# A helical minibinder against a Brevundimonas DUF2267 protein

The starting design is a 67-residue minibinder that lays its second and third helices against a mostly helical patch of its target, a DUF2267 domain-containing protein from an unclassified Brevundimonas. All structures and outcomes here are computed predictions, with no experimental measurements behind them.

Target sequence: MSETQLPIAGLIKIACIRSGLDADTVTRILTFALGLVDRHAAPEAARRLYDAVPGSEALARSPAAGPQKSGGGLFSGIMRGAAGLSGPAISEAMGAADALKKDGVDRDTLSRTLKATRRAVEFKTGHDFVGDALKTIPGVGKLMGAD

Starting binder sequence: PSDAEKERVIAKHRRKLDHHLASNPGLSPASRAFREVLFRRLERPVHAARTDDDVREAADYFLALLN

Predicted starting complex, target first:
């Protein structure tokens, strides 16, 4: 592994430290997030992230990374799109958040965990590869700007 | 945190880095230089920190790289 890379196991470890969540829960959070990147981010930005975080592509393409549907349906996705919140990526993000909440991960903890993940990658690699990938996903970039 | 507290944290982590480098004499010059870069990446956020948690966050990232 290059010294300028952050292997997925190291990322999970840091996220556990910052969130207080166990490794299985952090792994599930990261797997949902990586799946979203794999399906919706610009391919070049996703590739750069995968190269920076060895093991992340395998998680992103695993069955567990599959889209989680929100109960809000197509109408809610259309209304969010009209307000500048793009449809399919936002719907999948909300579905993932809903699934995690059922497992006891509230929205605030989820937000802090993902923020710590993004910052850890930038700290180790010197570049915000997570932020770059997320900025290419329609609608998601606006949500990140709120943080 | 006060400037004095920030300097104490930076000095503490400098000592941890020096111990790590001394304990790993087989590291290449490039690997040693990279760890010096990571230490500088700790310094900036610590100096900019507004809360004790901001300092702990920077330290957590740096320390995880020494394991």
């Amino acid at each position: 592994m290059s010294e300028t890379q952050l292997p997925i196991a190291g990322l999970i470890k840091i996220a556990c430290i910052r969130s207080g969540l166990d490794a299985d829960t952090v792994t599930r959070i990261l797997t949902f997030a990586l799946g979203l990147v794999d399906r919706h981010a610009a391919p070049e930005a996703a590739r750069r992230l995968y190269d920076a975080v060895p093991g992340s592509e395998a998680l992103a393409r695993s069955p567990a990374a599959g889209p989680q549907k929100s109960g809000g349906g197509l109408f809610s996705g259309i209304m969010r799109g009209a307000a500048g919140l793009s449809g399919p990526a936002i719907s999948e993000a909300m579905g993932a958040a809903d699934a995690l909440k059922k497992d006891g991960v509230d929205r605030d903890t989820l937000s802090r965990t993902l923020k710590a993940t993004r910052r850890a990658v930038e700290f180790k690699t010197g570049h915000d590869f997570v932020g770059d990938a997320l900025k290419t996903i329609p609608g998601v970039g606006k949500l990140m700007g709120a943080d | 945190p006060s400037d004095a507290e920030k300097e104490r944290v930076i000095a503490k982590h400098r000592r941890k880095l020096d111990h790590h480098l001394a304990s790993n004499p087989g590291l290449s010059p490039a690997s040693r230089a990279f760890r010096e870069v990571l230490f500088r990446r700790l310094e900036r956020p610590v100096h900019a920190a507004r809360t004790d948690d901001d300092v702990r966050e920077a330290a957590d990232y740096f320390l995880a790289l020494l394991n």

Binder helix 2 runs past target Glu3, Lys124 and Phe123. Helix 3 sets its Tyr61 among target Ile14, Ala120 and Phe123, and turns a row of acidic side chains toward target Arg18 and Arg119. Each step mutates the parent sequence, meaning the best design so far.

## The contact faces of helices 2 and 3

Step 1 makes Phe34His + Leu38Ile, and predicted affinity decreases. In the parent sequence, Phe34 rests against target Glu3, Thr4 and Lys124, and Leu38 against target Phe123 and Lys124. A more polar ring and a beta-branched side chain may cover this surface less well, but the variant cannot be placed reliably.

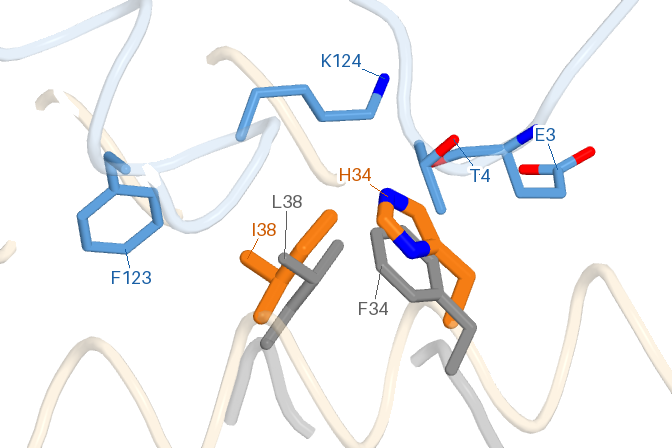
Phe34His + Leu38Ile beside target Glu3, Thr4, Phe123 and Lys124, with old side chains in gray, new ones in orange and target residues in blue. Each close-up shows one of several predicted models, with close polar atoms joined by dashes; only those that persist from model to model count as bonds in the text.

In step 2, Arg35Gln + Arg41Leu + Asp53Tyr, the predicted effect is negative. Binder Arg35 and Asp53 normally form salt bridges with target Glu3 and Arg18, respectively, while binder Arg41 hydrogen-bonds to the backbone of target Phe123 and Lys124. No dependable pose emerges, plausibly because the replacements are uncharged and leucine's side chain cannot donate a hydrogen bond.

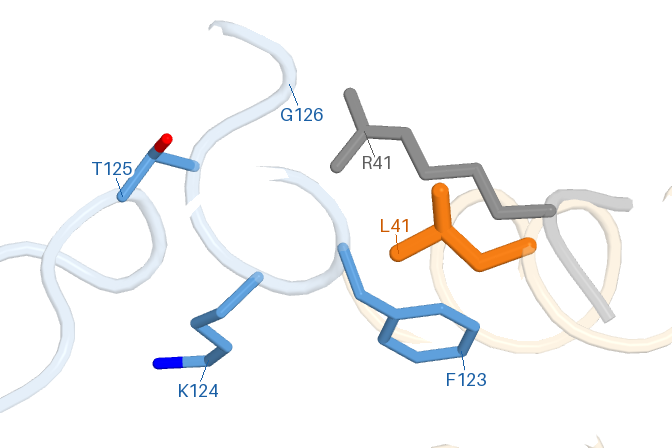
Arg41Leu, overlaid on the parent pose, near target Phe123, Lys124, Thr125 and Gly126.

Arg56Lys + Glu57Arg + Ala64Leu, step 3, lowers predicted affinity. Binder Arg56 only grazes target Arg18, whereas binder Glu57 pairs with target Arg119 and binder Ala64 sits against target Ile14. I suspect the charge reversal beside the target's arginines, although the new arrangement is uncertain and the bulkier leucine could contribute.

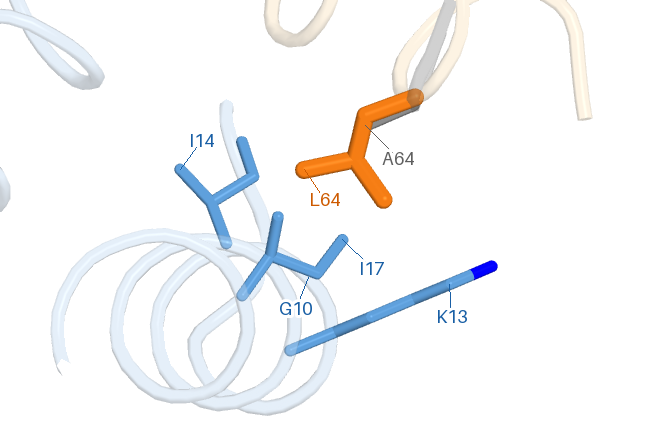
Ala64Leu, superimposed on the parent pose, with target Gly10, Lys13, Ile14 and Ile17.

Step 4 brings Phe34Asn + Asp53Ala + Tyr61Leu, with a negative predicted effect. The binder gives up the ring over target Glu3, an acid paired with target Arg18, and the ring lying between target Ile14 and Phe123. Lost packing and charge pairing are both reasonable explanations, and there is no trustworthy model to separate them.

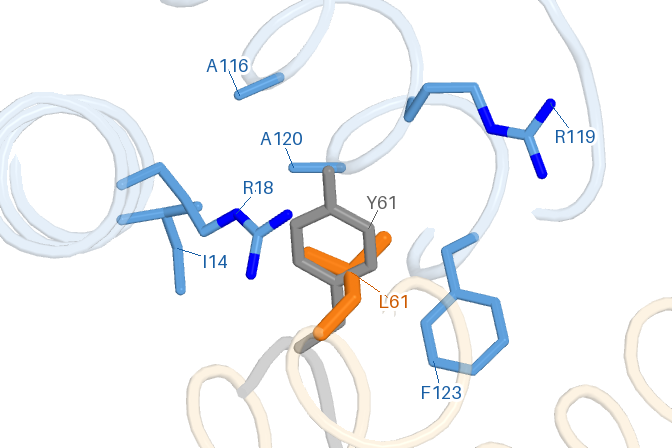
Tyr61Leu among target Ile14, Arg18, Arg119, Ala120 and Phe123.

With Leu38Ile + Arg41His + Asp60Ser in step 5, predicted affinity falls. Histidine may be too short to reach the target backbone as binder Arg41 does, and serine cannot reproduce the salt bridge from binder Asp60 to target Arg18. The variant's placement is unresolved, and the starting design remains the parent sequence.

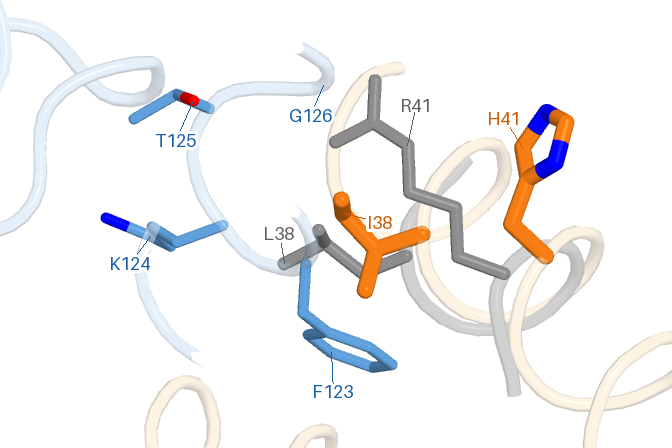
Arg41His + Leu38Ile, laid onto the parent pose, beside target Phe123 through Gly126.

## The surface between target Ile14 and Phe123

Step 6 introduces Ser31Lys + Tyr61Phe, and predicted affinity increases greatly. Binder Phe61 touches the same target residues as the tyrosine: Ile14, Arg18, Arg119, Ala120 and Phe123. Removing the hydroxyl may spare the cost of burying a polar group, though that mutation is not tested alone.

Binder Lys31 loses serine's hydrogen bond to target Glu3, while binder Glu57 gains a salt bridge to target Arg18. Packing also lapses between binder Phe34 and target Thr4, and between binder Ala64 and target Ile14. Both mutations enter the parent sequence.

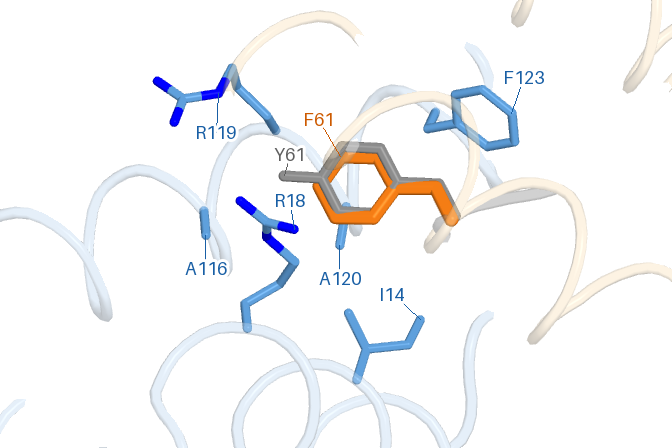
Tyr61Phe surrounded by target Ile14, Arg18, Arg119, Ala120 and Phe123.

For step 7, Glu57Tyr + Ala58Asp + Leu65Asp, the predicted effect is strongly negative. Binder Glu57 had bridged target Arg18 and Arg119, and binder Leu65 had covered target Ile14, Phe123 and Lys124. No convincing complex forms in the model, perhaps because charge is removed where it has partners and added beside hydrophobic surface.

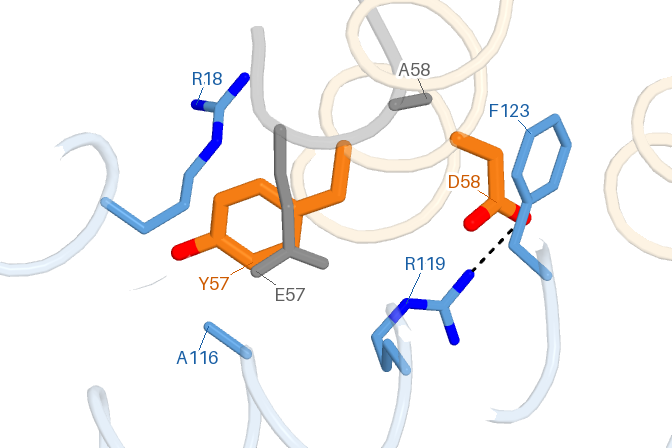
Glu57Tyr + Ala58Asp near target Arg18, Ala116, Arg119 and Phe123.

Step 8, Glu57Phe + Ala64Gly, sharply decreases predicted affinity. Phenylalanine cannot replace the glutamate's salt bridges. Binder Ala64 only brushes target Lys13, Ile14 and Ile17, but glycine could loosen the helix. Both ideas rest on the parent structure, since the variant has no reliable pose.

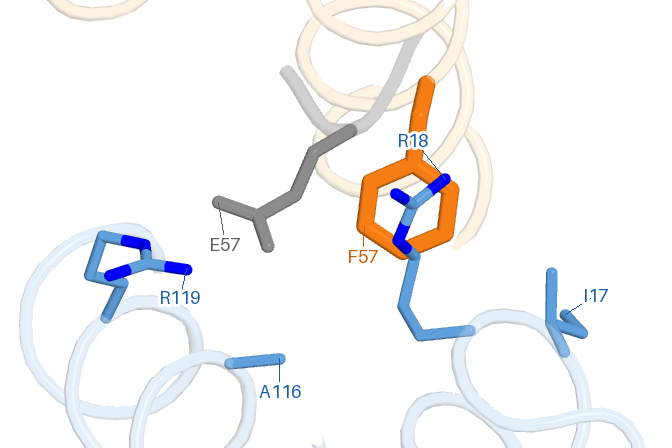
Glu57Phe, overlaid on the parent pose, with target Ile17, Arg18, Ala116 and Arg119.

## Around target Lys124

Phe34Tyr + Phe61Leu + Leu65Ala in step 9 gives a large increase in predicted affinity. Binder Tyr34 lies against target Glu3 and Thr4 and hydrogen-bonds to the backbone of target Lys124, presumably through its new hydroxyl. Binder Ala65 retains contact with target Phe123, and its own backbone hydrogen-bonds to target Lys124. Binder Ala64 again meets target Ile14.

These gains apparently outweigh the losses: target Arg18 no longer packs against binder residue 61 or pairs with binder Glu57, and binder Asp60 leaves target Ile17. All three mutations are carried forward, though each need not be helpful.

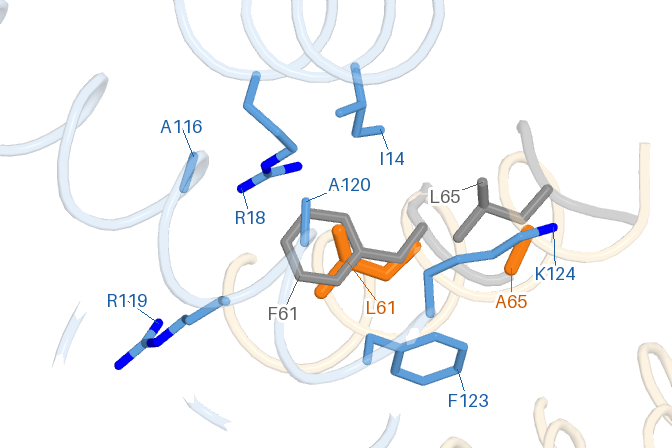
Phe61Leu + Leu65Ala with target Ile14, Arg18, Arg119, Phe123 and Lys124.

Step 10 tries Leu38Tyr + Arg56Thr, and predicted affinity drops steeply. Binder Leu38 sits on target Phe123, while binder Arg56 hardly reaches target Arg18. Crowding by the larger tyrosine therefore seems the likelier cause, but the modelled placement is too uncertain to confirm it.

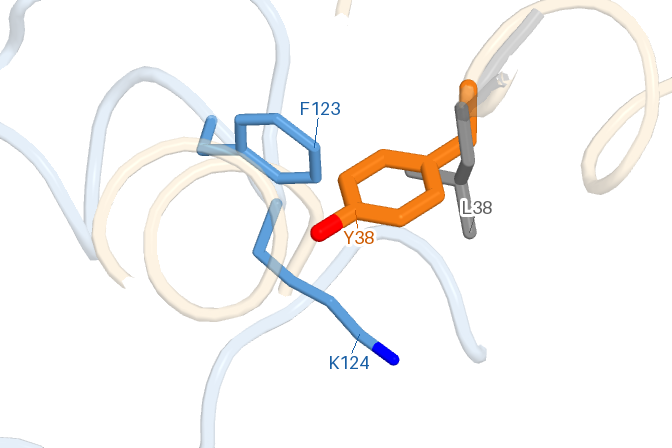
Leu38Tyr, superimposed on the parent pose, beside target Phe123 and Lys124.

The predicted effect of step 11, Lys31Ser + Tyr34Phe + Ala65Leu, is strongly negative. Binder Ser31 recovers its hydrogen bond to target Glu3, and binder Leu65 reaches target Ile14, but the hydrogen bonds from binder positions 34 and 65 to target Lys124 disappear. Binder Glu57 also abandons target Arg119, joining binder Asp54 on target Lys115. This suggests that Tyr34, Ala65 or both account for much of the gain in step 9.

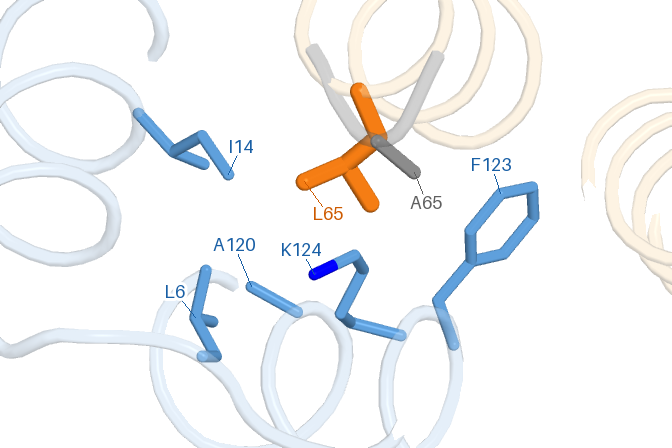
Ala65Leu among target Leu6, Ile14, Ala120, Phe123 and Lys124.

## Target Phe123 and the neighboring arginines

Step 12 combines Lys31Ser + Pro45Ile + Leu61Phe, and the predicted effect is positive. Binder Pro45 had no consistent contact, whereas Ile45 leans on target Phe123 and probably suits a helix better. Binder Phe61 regains target Arg18, as does the salt bridge from binder Glu57, and binder Ser31 hydrogen-bonds to target Glu3.

Meanwhile, binder Ala65 trades its hydrogen bond to target Lys124 for packing, and binder Ala64 eases off target Ile14. The three mutations join the parent sequence, with their separate contributions unknown.

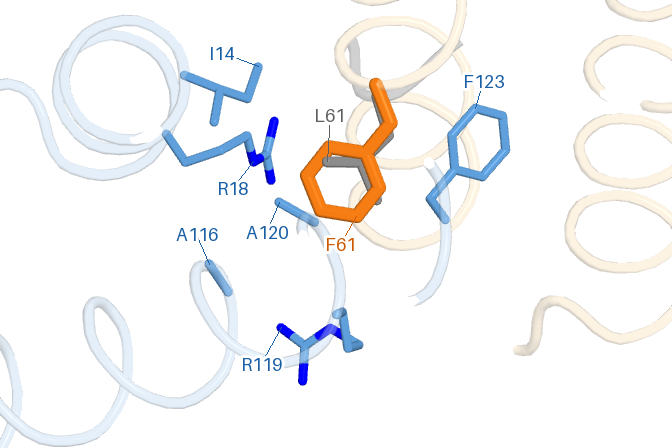
Leu61Phe with target Ile14, Arg18, Arg119, Ala120 and Phe123.

Glu57Asp + Phe61Leu follows in step 13, and predicted affinity decreases greatly. Binder Asp57 still pairs with target Arg18 and Arg119, and binder Asp54 picks up the latter. However, target Arg18 loses its packing with binder residue 61 and its salt bridge to binder Asp53, and binder Ala65 leaves target Lys124. Leucine was compatible with the gain in step 9, so its cost may depend on context, or the shorter acid may matter more than its contacts suggest.

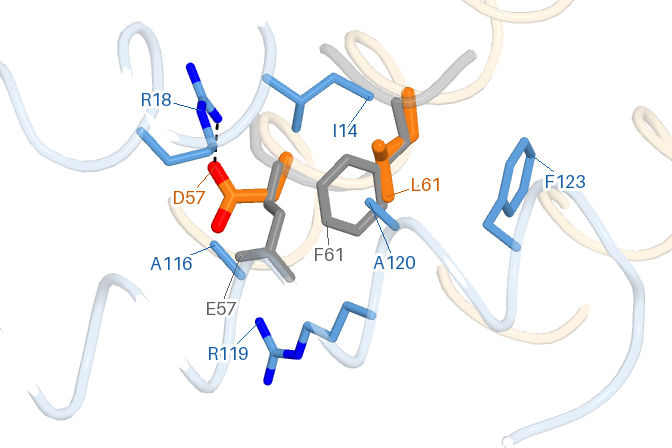
Phe61Leu + Glu57Asp beside target Ile14, Arg18, Arg119 and Phe123.

## The rim of the interface

In step 14, Tyr34Ser + Ile45Phe + Ala64Asp reduces predicted affinity. New contacts do appear: binder Phe45 reaches target Glu122 as well as Phe123, and binder Asp64 pairs with target Lys13 and Lys124. Binder Arg41, Leu42 and Arg44 also gain contacts. Yet binder Ser34 has no stable partner, and binder Ser31 and Arg35 both release target Glu3. The additions apparently cannot compensate for losing that end of the interface.

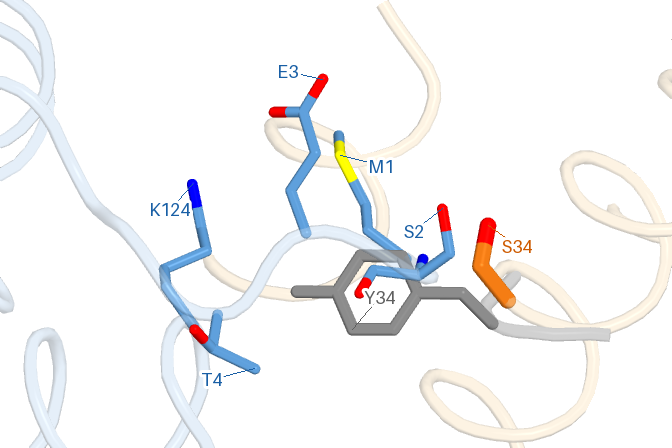
Tyr34Ser near target Met1, Ser2, Glu3, Thr4 and Lys124.

Step 15 is Arg41Lys + Phe62Tyr + Ala65Leu, with a large negative predicted effect. Binder Lys41 preserves arginine's backbone hydrogen bonding, and binder Leu65 spreads onto target Ile14 and Phe123. But binder Tyr62 now only skims target Phe123, binder Leu38 comes off that ring, and binder Glu57 loses its salt bridge to target Arg18. The added hydroxyl or the bulk at binder position 65 may disturb the fit.

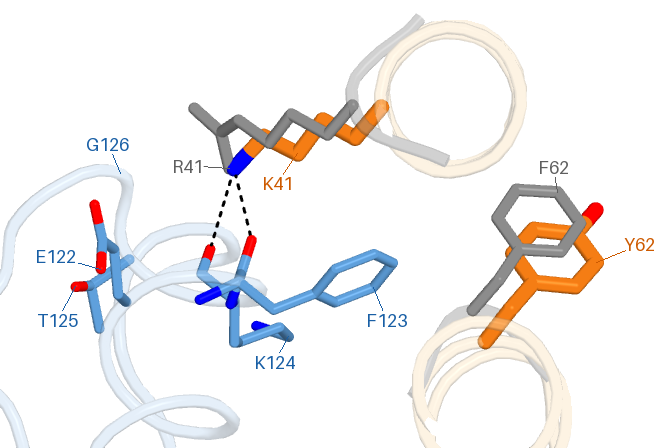
Arg41Lys + Phe62Tyr alongside target Glu122 through Gly126.

With step 16, Arg35Ile + Leu38Ile + Glu57Pro, predicted affinity falls sharply. The mutations remove charges paired with target Glu3, Arg18 and Arg119 and reshape a side chain resting on target Phe123. Proline may also distort binder helix 3, although no well-defined pose is available to inspect.

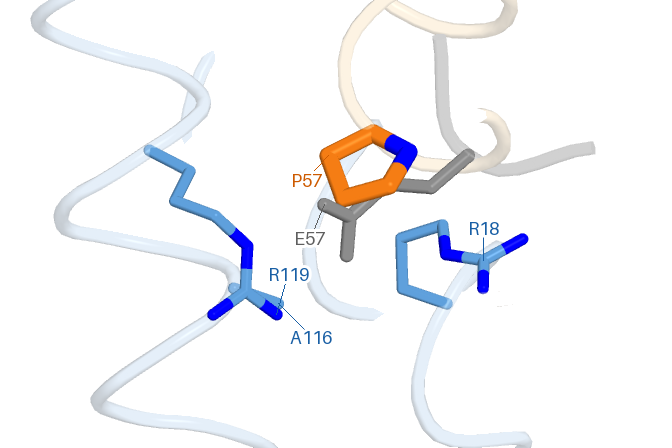
Glu57Pro, laid onto the parent pose, near target Arg18, Ala116 and Arg119.

## The interface as a whole

The best design comes from step 12. It differs from the start by Phe34Tyr + Pro45Ile + Tyr61Phe + Leu65Ala, and has a confidently modelled interface and much higher predicted affinity.

Final binder sequence: PSDAEKERVIAKHRRKLDHHLASNPGLSPASRAYREVLFRRLERIVHAARTDDDVREAADFFLAALN

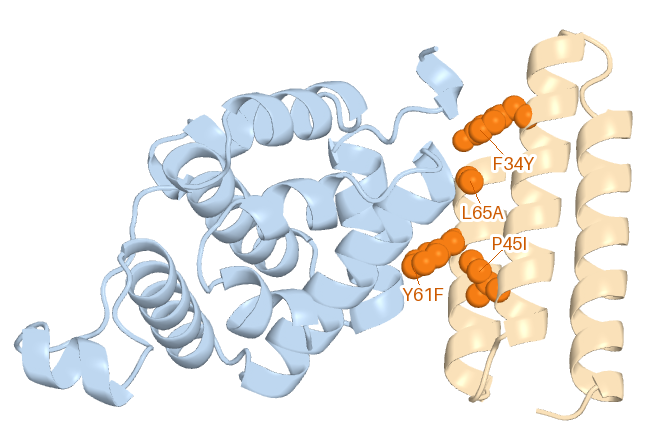
The whole final complex, with the target pale blue, the binder pale orange and side chains that differ from the start as orange spheres.

The predictions favor a hydrophobic cluster around target Phe123, built from binder Leu38, Ile45, Phe61 and Phe62, with a small alanine nearby at position 65. Beside it, they favor acidic binder residues, Asp53, Glu57 and Asp60, facing target Arg18 and Arg119. Along helix 2, they favor binder Tyr34 and Arg41 hydrogen-bonding to the target backbone around Lys124, with binder Ser31 and Arg35 holding target Glu3.

Because the mutations always come in groups, these individual preferences remain inferences. The combinations that the predictions disfavor are those that, on the binder, replace Glu57, Leu38 or Arg41, put a smaller polar residue at 34, restore leucine at 65, or bring new charged or polar groups up against target Phe123.